User: The target is a bacterial carboxymuconolactone decarboxylase-like domain-containing protein: MDKHDSELPKTFVAFSDRFPELQEAHQQLGKALADAGPLDEKSRALVKLGVCVGAGRESALKSHVRRSLELGLTREEIEHALVLGMNSIGFPATVAAWQWAQEALSQK

The starting design is a minibinder of 72 residues: SRPPESYTEAEHQRLGDYIQASRRALRALDELEAKNGPSPFGQALKRLGRRLLREAESLYRRVYAAIQRRNQ

Modelled complex:
Amino acid sequence: MDKHDSELPKTFVAFSDRFPELQEAHQQLGKALADAGPLDEKSRALVKLGVCVGAGRESALKSHVRRSLELGLTREEIEHALVLGMNSIGFPATVAAWQWAQEALSQK
Amino acid sequence: SRPPESYTEAEHQRLGDYIQASRRALRALDELEAKNGPSPFGQALKRLGRRLLREAESLYRRVYAAIQRRNQ
């Protein structure tokens, strides 16, 4: 349940300490979103990877790669998700996300 | 599908920017492969990127020639 919390960014931790009520509401929103439909935890993790690739956020992408490994997604499944949106965001942006993901994959 | 004569100078500039970014991305993939070894998805990504780059470079040259003819 709380395994992904050990990899939270420093900015998020500082925000949580100052605004605990907002942090609690944000967590409850995440749970409600996860429960809102039929996608299983692995499928939701792959969707989040795709979102992070499109958003171009290095720390968020690395966190979701590590979380995906914890959930038992294979390297092949993770890498497929990383490249799947290339026709939407372009080759250079996809490679940037690929580089970040390889760093996270190699840090285990 | 879009004829080279229809491109503006601004669009030609953006195509050039895409080409330069793609060249940097291919170099980054080569560096990553040297550091971490080859992978099937990494190899596929390089092959696709090289193909896209060749097509973009060909289009860039044709648009350049069309702009030159327009300015005569």

Where does it sit on the target?

Model: It lies against a helical patch. All structures and outcomes here are computational predictions from a model, not measured in any experiment.

On the binder's first helix, Y18 and A21 meet target P92, while S22, A25, L26 and L29 gather around target F91. A25 and L29 also touch target V95, L29 reaches W98, and binder L32 lies against Q99 and Q102. On the second helix, F41 contacts target E76, E79, H80, V83 and W98. Binder L45 meets target V83, M86, F91, T94, V95 and W98, and binder L48 rests on M86.

User: What does the mutation F41I do?

Model: The binder's phenylalanine sits between the target's polar E76, E79 and H80 and its hydrophobic V83 and W98. With isoleucine, the candidate is more likely to bind, by the model, and becomes the best design so far.

I41 keeps the same partners. Elsewhere, binder loop residue S39 gains a hydrogen bond to target E79, and binder L45 loses contact with target M86. A compact, branched side chain may let this end of the helix settle more comfortably than a ring does.

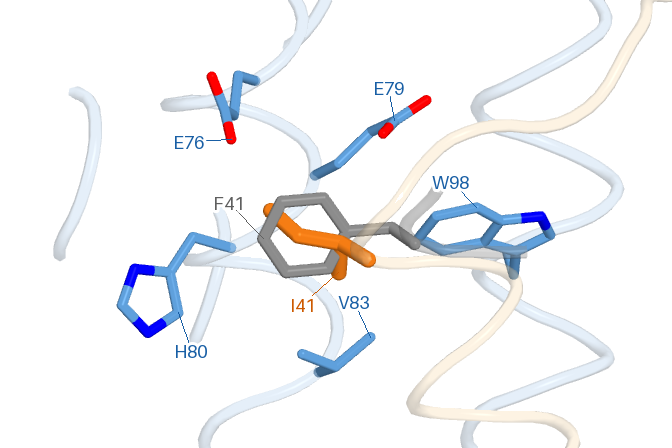
F41I is shown with the old side chain in gray, the new one in orange, and target E76, E79, H80, V83 and W98 in blue. Each close-up shows one of several predicted models, with close polar atoms joined by dashes; the text goes by what most predictions agree on, which may be fewer bonds.

User: With I41 in place, what about A10E?

Model: Binder A10, in the first helix, has no lasting contact with the target. The predicted chance of binding stays about the same, so alanine is kept. Glutamate finds no partner on the target either, which probably explains why the added charge matters so little.

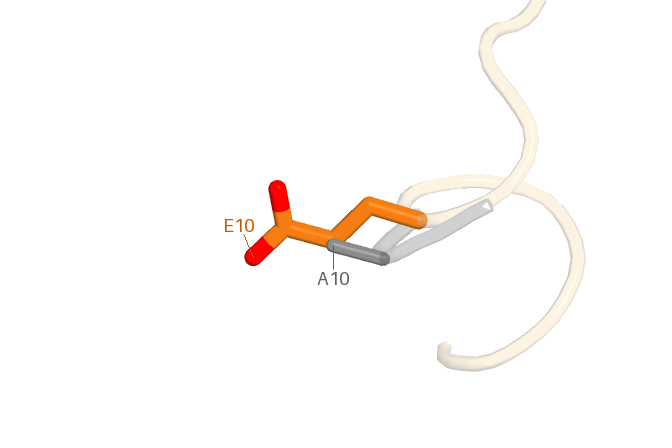
A10E is shown with no target residue near enough to draw.

User: How does L32Q fare?

Model: Binder L32 lies against target Q99 and Q102. The model makes this candidate less likely to bind than the best design so far, and leucine stays. Q32 touches Q102 but loses Q99. Although glutamines have polar tips, their carbon stems offer a packing surface, which leucine may use better.

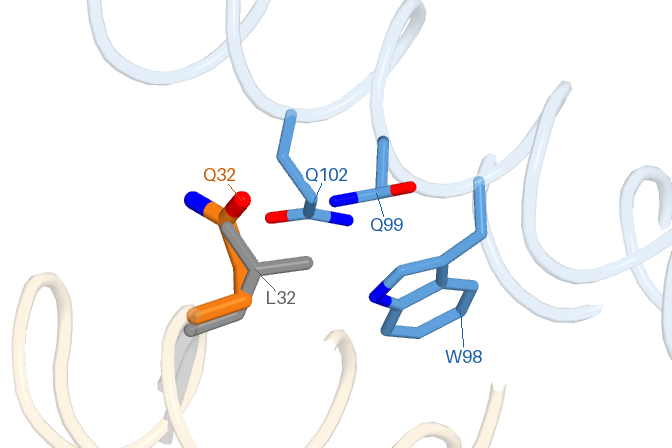
L32Q is shown beside target W98, Q99 and Q102.

User: What happens with A28L?

Model: Binder A28 rests against target Q99. Leucine leaves the design about as likely to bind, by the model, and is not carried forward. L28 reaches target V95 as well as Q99, but binder L32 loses its contact with Q102. The gain and the loss may offset each other.

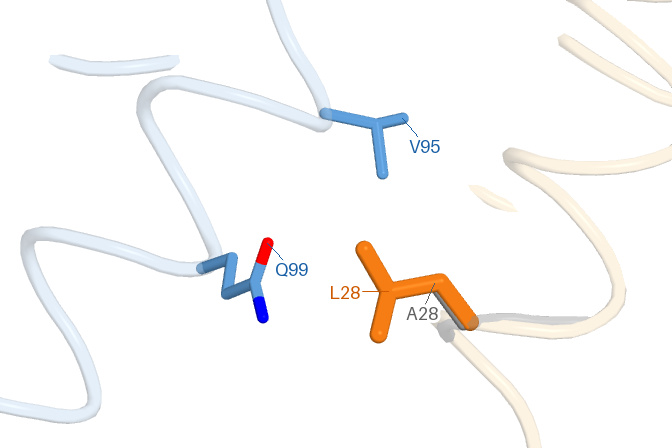
A28L is shown with target V95 and Q99.

User: And L32H?

Model: This again replaces the leucine that spans target Q99 and Q102. Binding is predicted to be less likely, so the mutation is dropped. Histidine, like glutamine, keeps only the Q102 contact. Both seem to give up the packing against Q99 without getting anything in return.

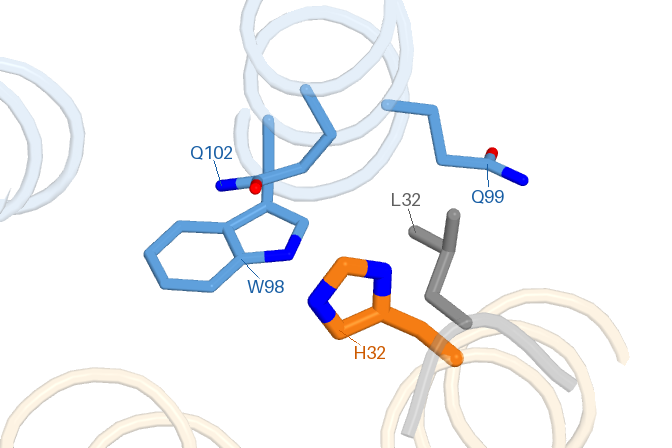
L32H appears next to target W98, Q99 and Q102.

User: What does I41V change?

Model: Binder I41 touches target E76, E79, H80, V83 and W98. The model finds the valine candidate about equally likely to bind, and isoleucine remains. One carbon shorter, V41 no longer reaches E76 but holds the other contacts. That suggests E76 is a dispensable partner, and that either branched, nonpolar side chain serves here.

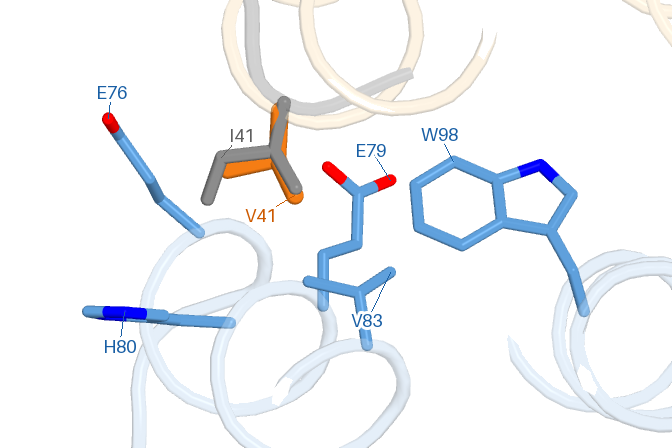
I41V is shown among target E76, E79, H80, V83 and W98.

User: How about G49M?

Model: G49, on the binder's second helix, only grazes target F91. This candidate is far less likely to bind, by the model, and is set aside. It has no reliable predicted placement on the target, so there are no new contacts to describe. Glycine has no side chain, and methionine plausibly needs space that F91 or the neighboring binder residues already occupy.

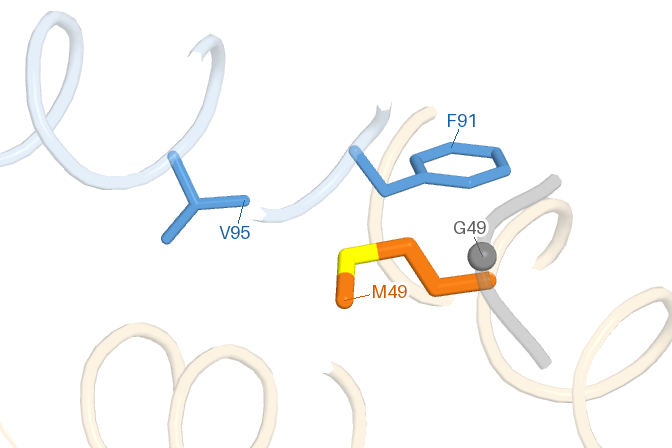
G49M is shown near target F91 and V95.

User: What comes of A25L?

Model: Binder A25 sits against target F91 and V95. With leucine, the predicted likelihood of binding falls steeply, so alanine stays. The model cannot settle on a bound arrangement. My inference is that alanine's methyl group fits a tight space, where a larger side chain would hold the helix away from the target even though both surfaces are hydrophobic.

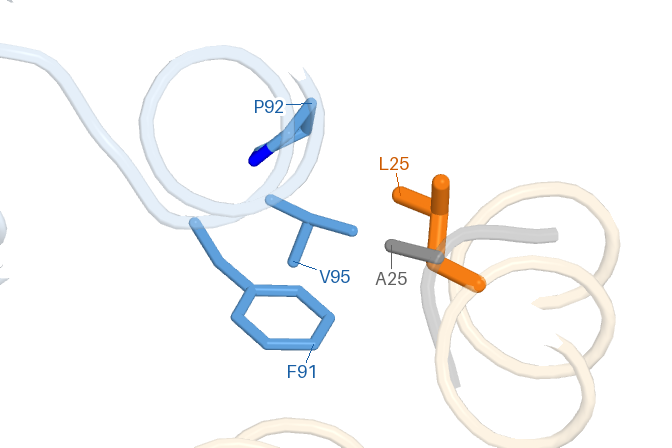
A25L is shown with target F91, P92 and V95.

User: What about the pair S22L/N36T?

Model: Binder S22 contacts target F91, while binder N36 just brushes target Q102. Together the mutations make binding less likely in the model, and neither is kept.

L22 touches both F91 and P92, and T36 has no stable partner on the target. Binder L48 and L52 gain contact with F91. However, binder L26 loses F91, L29 loses target W98, and the hydrogen bond from S39 to target E79 disappears. The interface seems to shift at the expense of existing contacts, though neither mutation can be blamed alone.

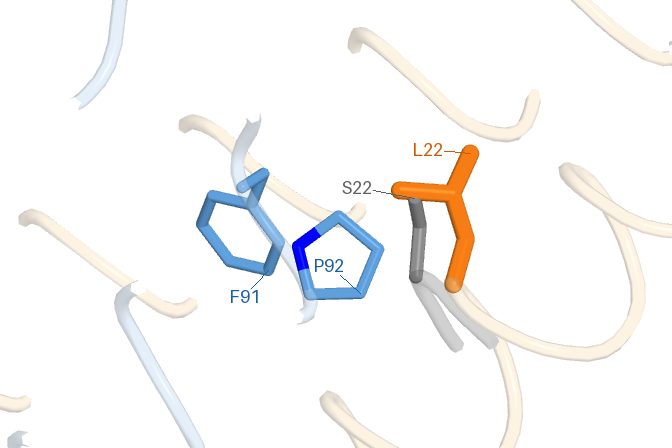
S22L is shown beside target F91 and P92.

User: And L48A/R51Q?

Model: Binder L48 leans on target M86, and binder R51 makes no consistent contact with the target. By the model, this candidate is more likely to bind. Both mutations join F41I in the best design so far.

A48 only skims M86, Q51 stays free of the target, and binder L52 now lies against M86. Trimming position 48 may let the second helix seat differently, while losing arginine changes the binder's charge. Since the mutations come together, their contributions cannot be separated.

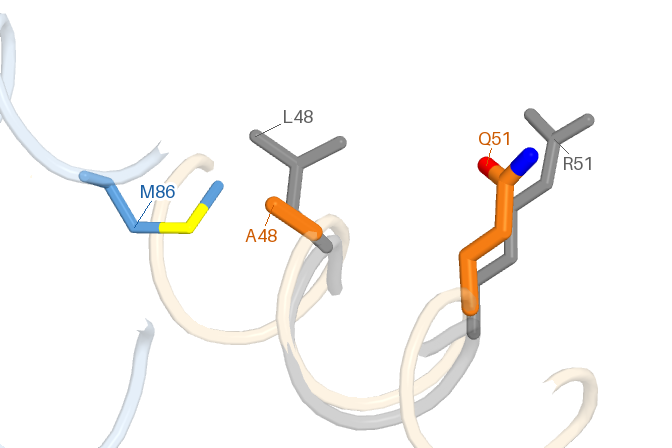
L48A/R51Q is shown with target M86.

User: On that design, what does A25V/L45F do?

Model: Binder A25 meets target F91 and V95, and binder L45 meets target V83, F91, T94 and W98. This candidate is predicted to be much less likely to bind and is discarded. No trustworthy bound structure emerges. Both mutations add bulk around F91, so crowding is a reasonable guess, but this candidate alone cannot show which matters more.

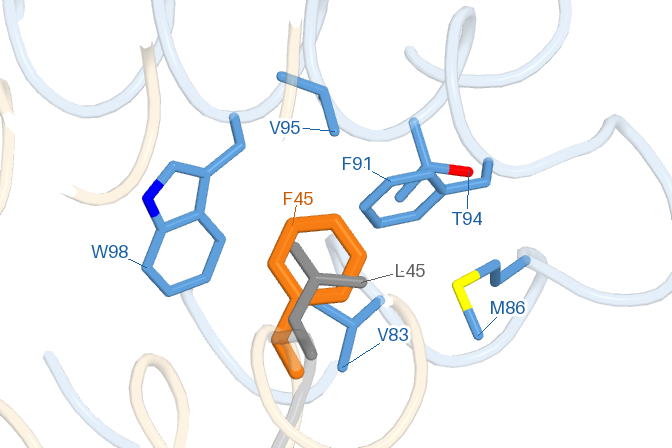
L45F, from this pair, is shown with target V83, M86, F91, T94, V95 and W98.

User: What is the effect of L52K?

Model: Binder L52 currently rests on target M86. Lysine makes the design more likely to bind, by the model, so it enters the best design so far.

K52 has only glancing contact with target M86 and N87, and the contacts do not explain the gain. Possibly a flexible side chain with a charged tip suits this edge of the interface better than a wholly nonpolar one.

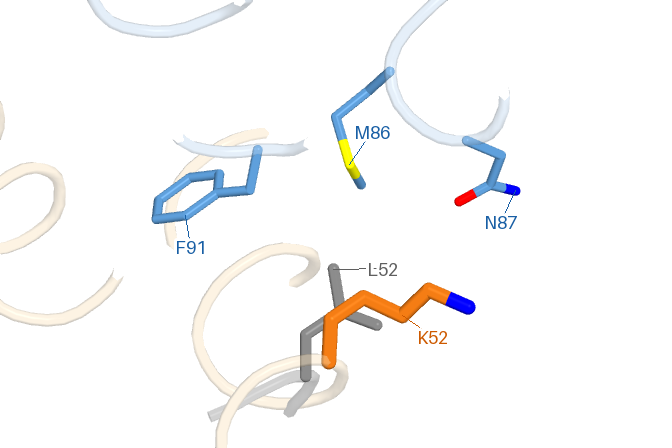
L52K is shown near target M86, N87 and F91.

User: How does L29A compare?

Model: Binder L29 bridges target F91, V95 and W98. Shortening it lowers the modelled likelihood of binding, and leucine is retained. A29 scarcely reaches V95. Binder A25 picks up target P92, while binder S22 loses F91. Position 29 appears to need enough length to cover this hydrophobic surface.

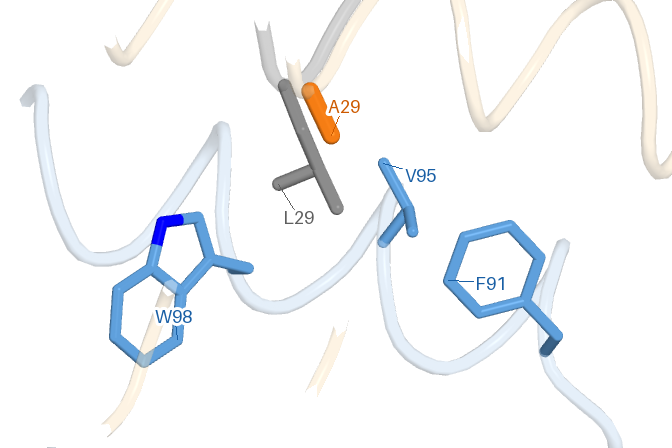
L29A is shown with target F91, V95 and W98.

User: What about L45F by itself?

Model: Binder L45 nestles among target V83, F91, T94 and W98. The candidate is less likely to bind, according to the model, and is not adopted.

F45 keeps those partners and adds target M86 and V95, while binder S22 loses F91. A rigid ring may touch more of the target yet fit it less well. The setback is milder than with A25V/L45F, which suggests A25V adds harm, although the present design also carries K52.

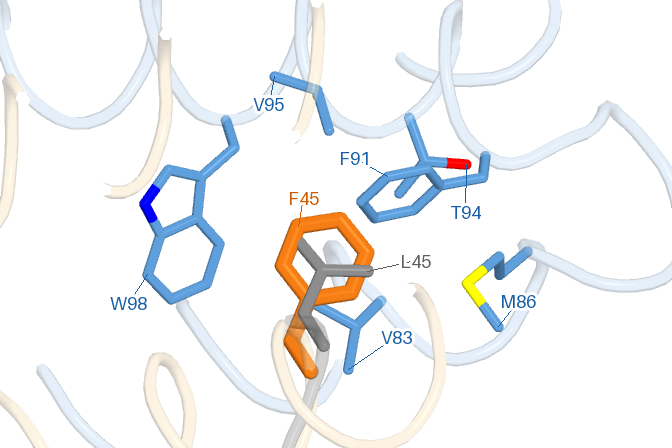
L45F is shown among target V83, M86, F91, T94, V95 and W98.

User: What does L32E do?

Model: In the best design so far, binder L32 lies against target Q99 alone. With glutamate, binding is predicted to be about as likely as before, so leucine stays.

E32 leaves Q99, touches Q102 and forms a hydrogen bond to target W98. That bond may repay the lost packing, a compensation that glutamine and histidine lack. Those candidates come from an earlier design, however, so the comparison is imperfect.

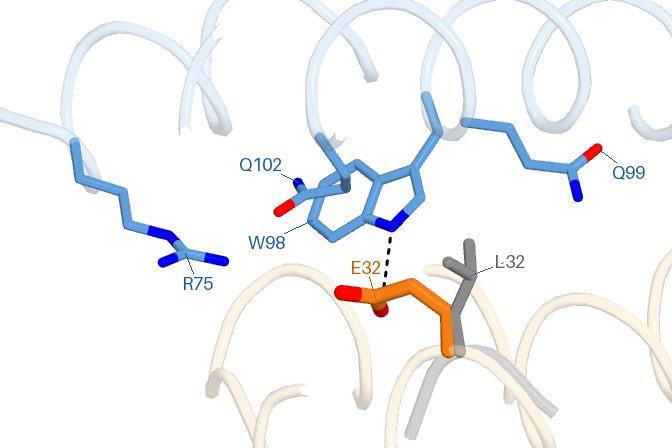
L32E is shown with target R75, W98, Q99 and Q102.

User: And L45K?

Model: This replaces the binder leucine surrounded by target V83, F91, T94 and W98. The model finds the candidate far less likely to bind, and it is rejected. There is no dependable complex to inspect. Lysine would probably have to shed the water around its charge to enter this largely nonpolar site, with no acidic partner among those residues.

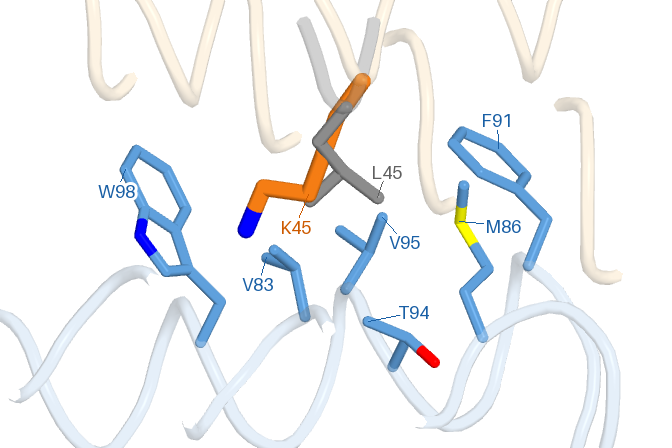
L45K is shown beside target V83, M86, F91, T94, V95 and W98.

User: How does I41H turn out?

Model: Binder I41 contacts target E76, E79, H80, V83 and W98. Histidine makes binding less likely, by the model, so isoleucine is kept.

H41 touches the same residues, and binder L45 regains target M86, so lost contacts are not the explanation. With phenylalanine and histidine both behind isoleucine, and valine level with it, the site seems to prefer a branched aliphatic shape to a flat ring.

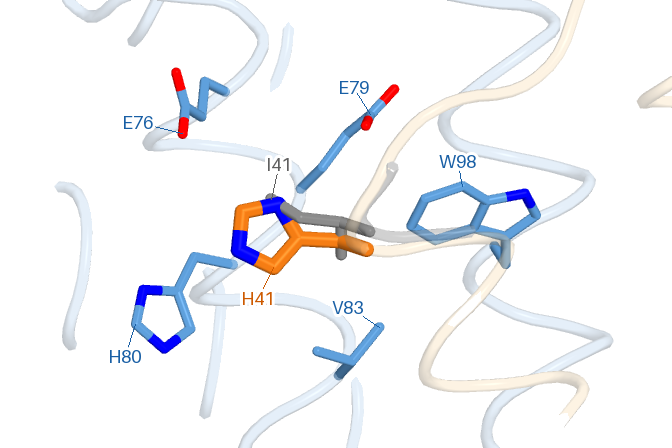
I41H is shown among target E76, E79, H80, V83 and W98.

User: Which design is best overall?

Model: The one carrying F41I/L48A/R51Q/L52K. By the model, it is far more likely to bind than the starting design, and its interface is predicted with confidence.

Its sequence is: SRPPESYTEAEHQRLGDYIQASRRALRALDELEAKNGPSPIGQALKRAGRQKLREAESLYRRVYAAIQRRNQ

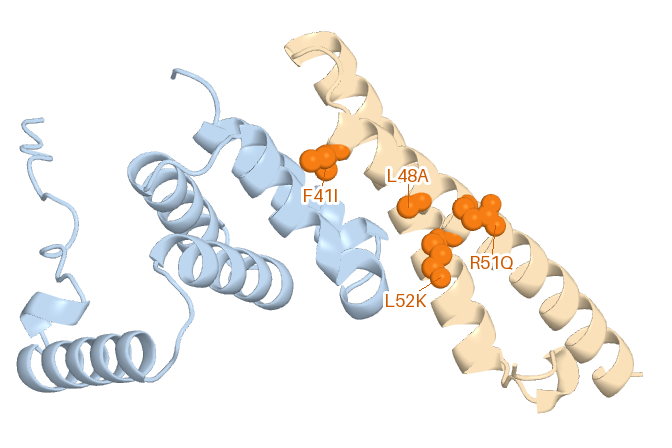
The whole final complex is shown with the target in pale blue, the binder in pale orange, and the side chains changed by F41I/L48A/R51Q/L52K as orange spheres.

User: What does this target want from a binder?

Model: The predictions favor a closely fitted hydrophobic face over target V83, F91, V95 and W98. Binder L29 and L45 supply its center, and leucine does better than the replacements tried at either position. Binder position 41 favors isoleucine or valine, and nearby S39 hydrogen-bonds to target E79. Binder Y18 and A21 cover target P92, and S22 and L26 flank F91, though none of these four is changed on its own.

Binder A25 and G49, close to target F91, appear to need to stay small. At position 32, leucine is favored over glutamine or histidine, and glutamate with a hydrogen bond to target W98 is a comparable option. Near target M86, the predictions favor binder A48 and Q51 as a pair, along with K52.

They argue against adding bulk at binder positions 25 and 49, shortening 29 to alanine, placing a ring at 41 or 45, or burying lysine at 45. On this surface, side chains that fit the available space are predicted to do better than ones that merely touch more of the target.